Q: The target is a bacterial four helix bundle protein: MRPEVKVLRLKAKVEFEIEEPGKSFENLNVWKRSCRLAVSVYQALGNFPDRSLKDQMTRAVVSIASNIAEGHERNSPKDFIRFLRIAKGSTGELKTQLYIAQAIGYLGKEACDPLAQECREISAMIQGLIRSIPTDKPKASDKTHILQQL

The starting minibinder is: DKEEIKEIIKELEEEIKEIKEIIKAFKEILKKAKESGSDERFVRQLEKILKALEKPYGKLKKIKKEIKEELKE

A: Every structure and change in binding discussed here is computed, not measured.

Q: What does the mutant P56Y/I67A do?

A: Predicted affinity increases, and this becomes the working design. In the binder's second helix, Pro56 lay against target Glu26. Tyr56 instead meets Glu17 and Leu28 and hydrogen bonds to the backbone of Glu17. Ala67 keeps Ile67's contact with target Leu10 but loses Val14. Trading a helix-straining proline for a large aromatic plausibly helps, though neither swap is tested alone.

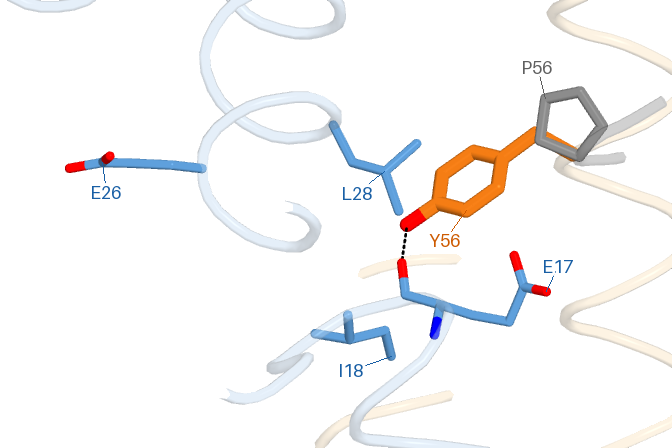
P56Y near target Glu17, Ile18, Glu26 and Leu28, with the old side chain gray, the new one orange and target residues blue. Dashes in these pictures mark polar contacts in a single prediction; only those that persist from model to model count as bonds in the text.

Q: What about E4Y/E15Q, in the first helix?

A: The pair is predicted to be neutral and is not kept. Binder Glu4 and Glu15 formed salt bridges with target Lys11 and Lys32. Tyr4 rests against Lys11, while Gln15 only grazes Ile18 and Lys32. Those bridges seem dispensable, unless the swaps offset each other.

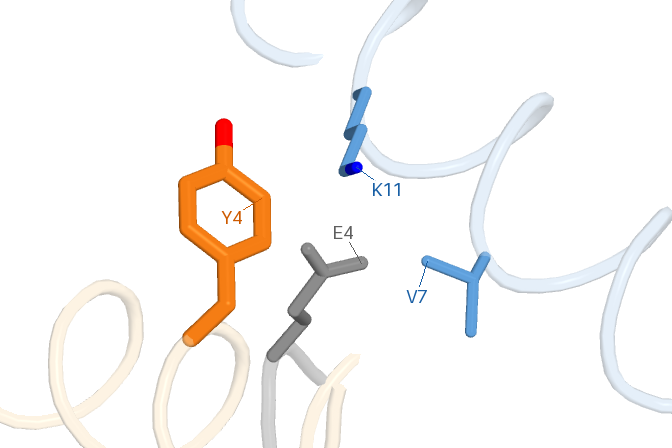
E4Y with target Val7 and Lys11.

Q: How does F26V fare?

A: Predicted affinity decreases sharply, so Phe26 stays. From the first helix, its ring covers target Cys35, Ala38 and Val39, whereas valine makes no lasting contact. The shorter side chain probably leaves this hydrophobic patch unfilled.

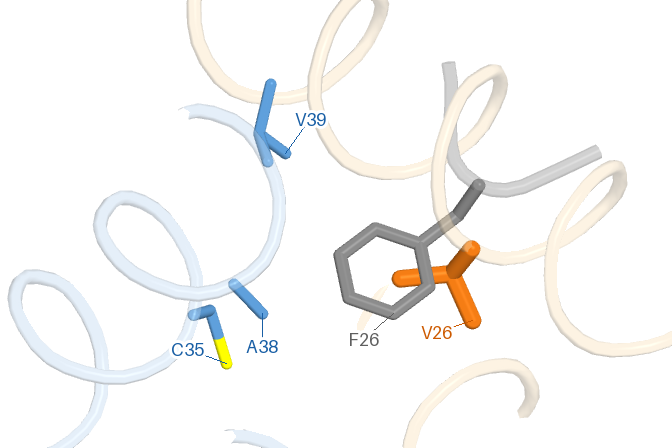
F26V with target Cys35, Ala38 and Val39.

Q: And I22F, one turn earlier?

A: It is predicted to be beneficial and joins the working design. Ile22 lay against target Arg36; Phe22 keeps that contact and adds Cys35, probably extending the nonpolar surface buried beside binder Phe26. Elsewhere, binder Lys48 gains a salt bridge to target Glu70.

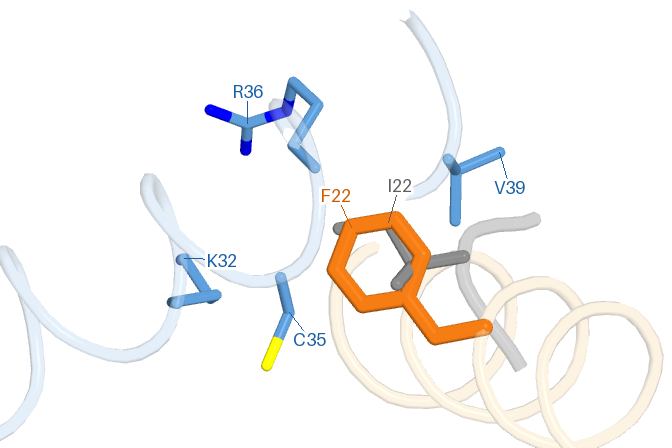
I22F with target Lys32, Cys35, Arg36 and Val39.

Q: What happens with E15D?

A: Predicted affinity holds steady, and Glu15 remains. The shorter aspartate preserves the salt bridge to target Lys32 but no longer lies snugly against it, which appears to matter little.

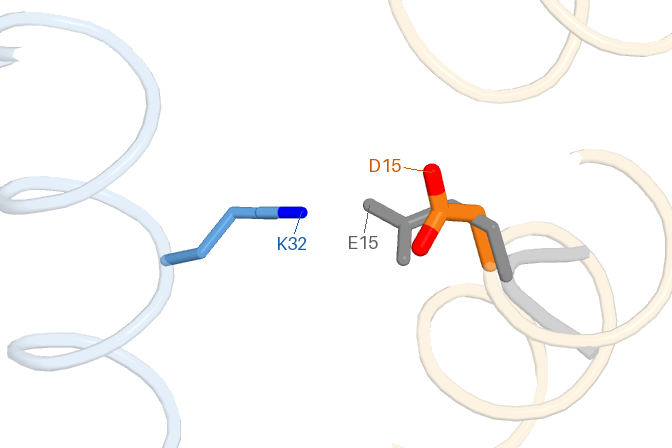
E15D with target Lys32.

Q: What does I49V do in the second helix?

A: This swap is predicted to be neutral and is left out. Ile49 touches target Val62, Ala65 and Ser66. Valine, one carbon smaller, loses Val62, perhaps harmlessly because binder Phe42 and Leu46 also cover it.

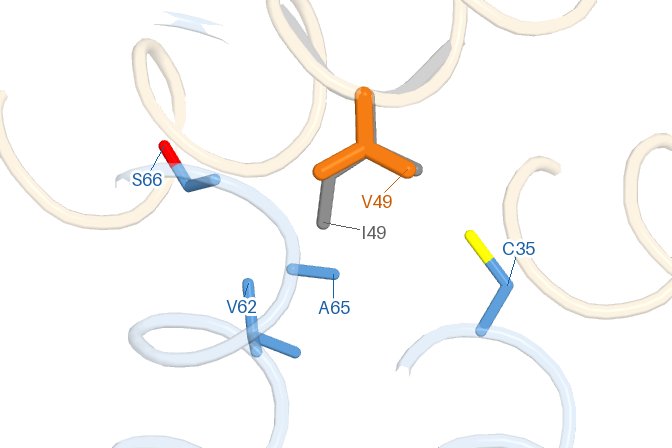
I49V with target Cys35, Val62, Ala65 and Ser66.

Q: How about E66A/E73Q, toward the binder's C-terminus?

A: Predicted affinity is essentially unchanged, so neither is adopted. Ala66 gives up Glu66's salt bridge to target Lys13, and Gln73 loses Glu73's faint contact with target Lys6. Exposed charge pairs often add little, since water competes for them.

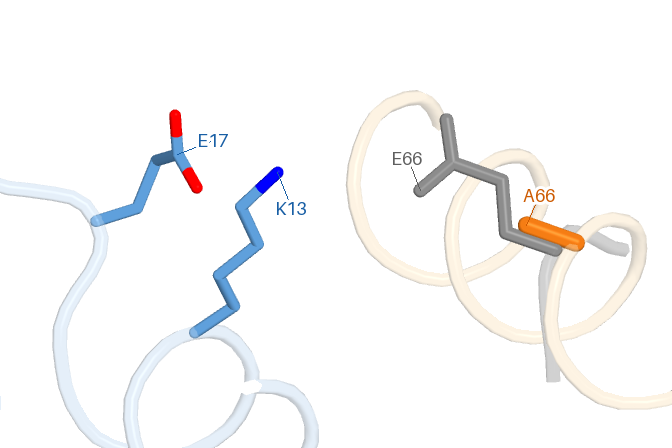
E66A with target Lys13 and Glu17.

Q: And E73Q alone?

A: The prediction is neutral, and the working design stands. Charged or not, the binder's last residue merely brushes target Lys6.

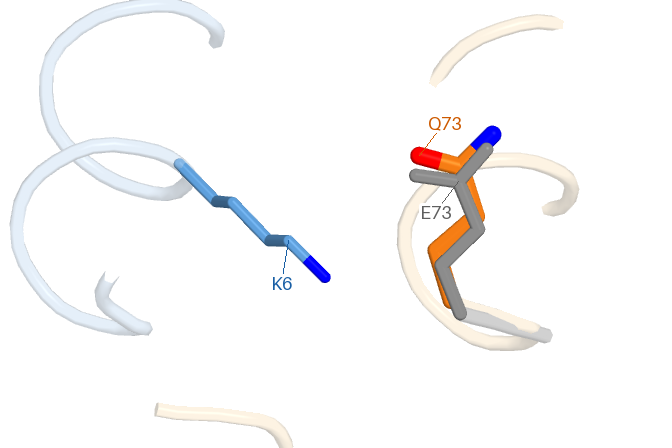
E73Q with target Lys6.

Q: What comes of I29V?

A: It is predicted to be deleterious, so Ile29 stays in the first helix. Both side chains touch target Tyr42, though valine may cover the ring less fully. Elsewhere, binder Lys62 loses its salt bridge to target Glu17 while binder Glu18 gains one to Lys32, so the contacts give no clear cause.

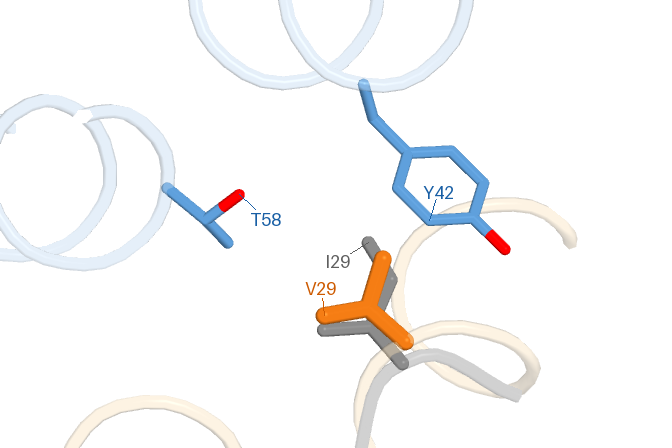
I29V with target Tyr42 and Thr58.

Q: What about S36A/E73Q?

A: Predicted affinity barely moves, and the mutant is set aside. Binder position 36, at the end of the first helix, has no stable target contact as serine or alanine. Gln73, like the glutamate, only skims target Lys6.

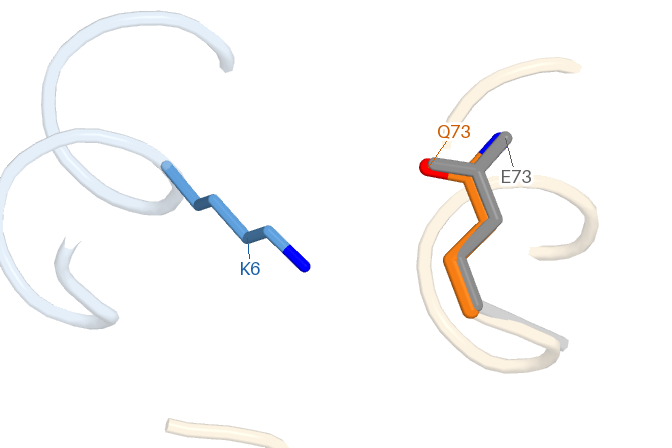
E73Q with target Lys6.

Q: How does F42H do?

A: The swap is predicted to be neutral, and Phe42 is retained. Histidine keeps this second-helix position against target Arg59 and Val62 and adds a hydrogen bond to target Tyr42. That bond may just repay the cost of partly burying a more polar ring.

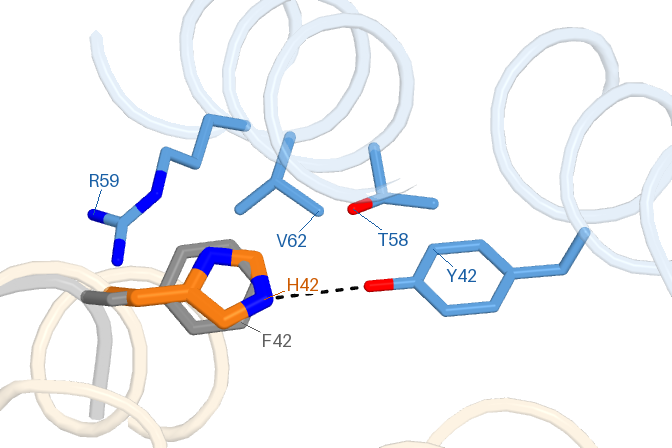
F42H with target Tyr42, Thr58, Arg59 and Val62.

Q: And E66T?

A: No real change in affinity is predicted, so Glu66 remains. Threonine touches target Lys13 without the salt bridge. As with alanine here, the charge seems optional.

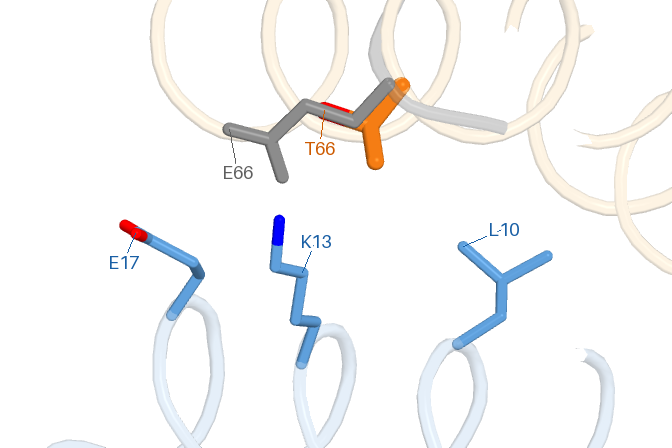
E66T with target Leu10, Lys13 and Glu17.

Q: What does D1N do at the N-terminus?

A: It is predicted to be neutral and is not carried forward. Binder Asp1 rests against target Pro3, while Asn1 forms a backbone-to-backbone hydrogen bond with it. Chain ends tend to be mobile, which may limit that bond's worth.

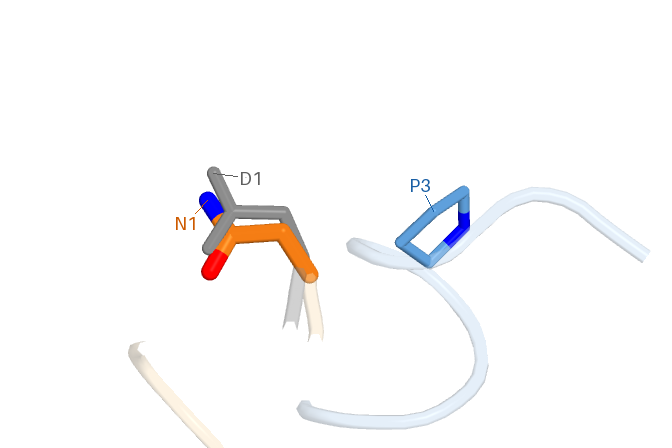
D1N with target Pro3.

Q: How about E4L?

A: Predicted affinity stays level, leaving the working design as it is. Binder Glu4 touches target Val7, but leucine finds no consistent partner, so its nonpolar surface apparently goes unused.

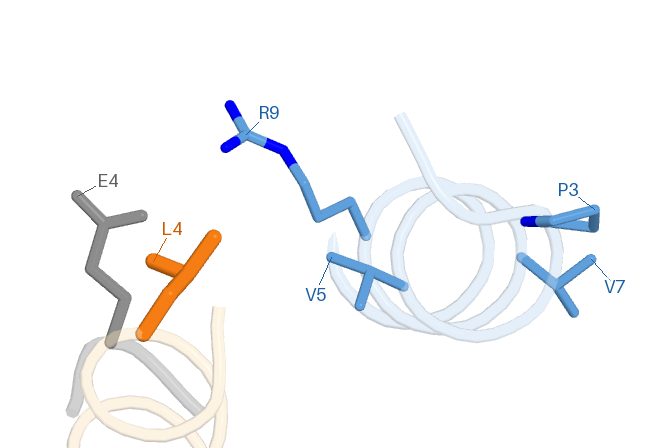
E4L with target Pro3, Val5, Val7 and Arg9.

Q: What happens with L53I?

A: It is predicted to be strongly deleterious, and Leu53 stays. Both isomers touch target Trp31 from the second helix, so that contact alone does not explain the drop. Isoleucine branches closer to the backbone and may fit poorly, shifting the helix; binder Tyr56 does lose target Ile18, and binder Lys48 loses Ala69.

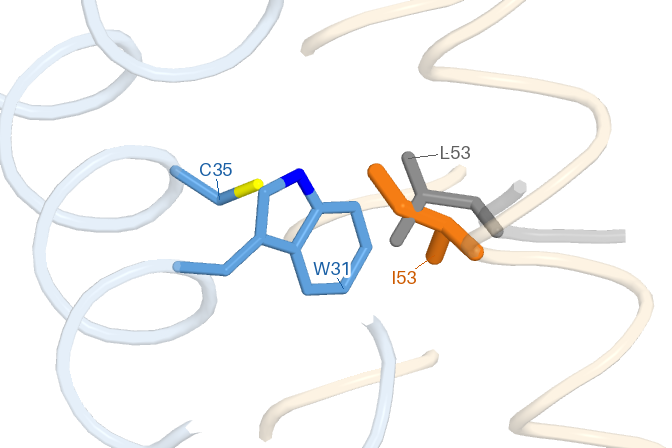
L53I with target Trp31 and Cys35.

Q: And K48R/I63E?

A: Together they are predicted to be neutral, and neither is kept. Arg48 preserves Lys48's contact with target Ala69 and salt bridge to Glu70, while lying closer against that glutamate. Glu63 loses Ile63's contacts with target Val14, Glu17 and Ile18. Either those matter little or the arginine compensates.

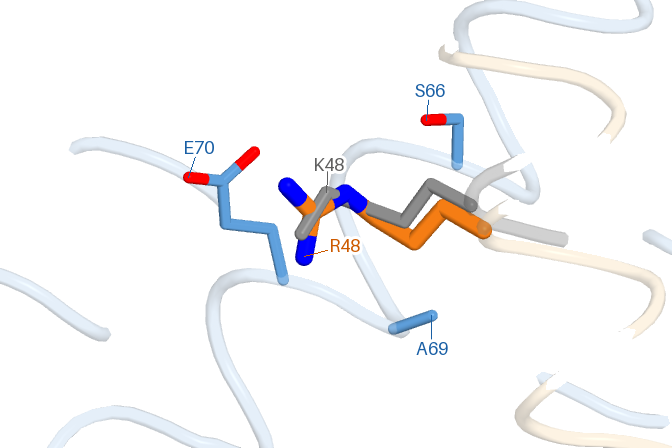
K48R with target Ser66, Ala69 and Glu70.

Q: Which design is best overall?

A: The working design with I22F/P56Y/I67A, whose predicted affinity is far higher than the starting binder's and whose interface is modelled with confidence: DKEEIKEIIKELEEEIKEIKEFIKAFKEILKKAKESGSDERFVRQLEKILKALEKYYGKLKKIKKEAKEELKE

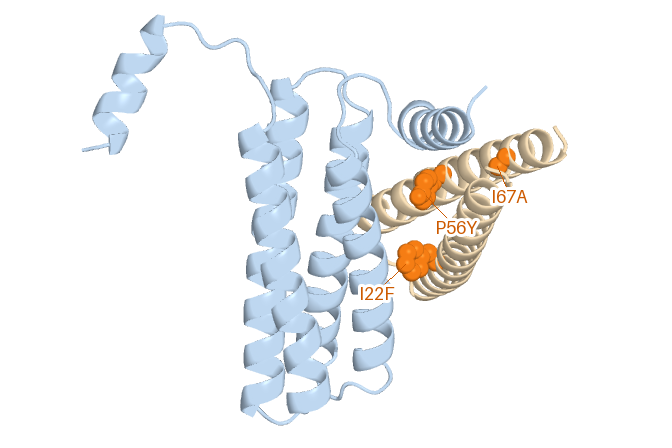
The final complex, with the target pale blue, the binder pale orange and the side chains that differ from the start as orange spheres.

Q: What does this target want from a binder?

A: The predictions favor well-fitted hydrophobic side chains at the center of the interface. On the binder's first helix, that means phenylalanines at 22 and 26, over target Cys35, Arg36, Ala38 and Val39, and isoleucine at 29 against target Tyr42. On the second, it means leucine at 53 against target Trp31 and probably tyrosine at 56 near Ile18 and Leu28, although that swap came paired with Ala67.

Binder position 42 accepts either ring tried, and 49 tolerates valine. The charges at binder positions 1, 4, 15, 66 and 73 appear to contribute little. The predictions argue against shrinking Phe26 or Ile29 to valine, and against replacing Leu53 with isoleucine despite their equal size.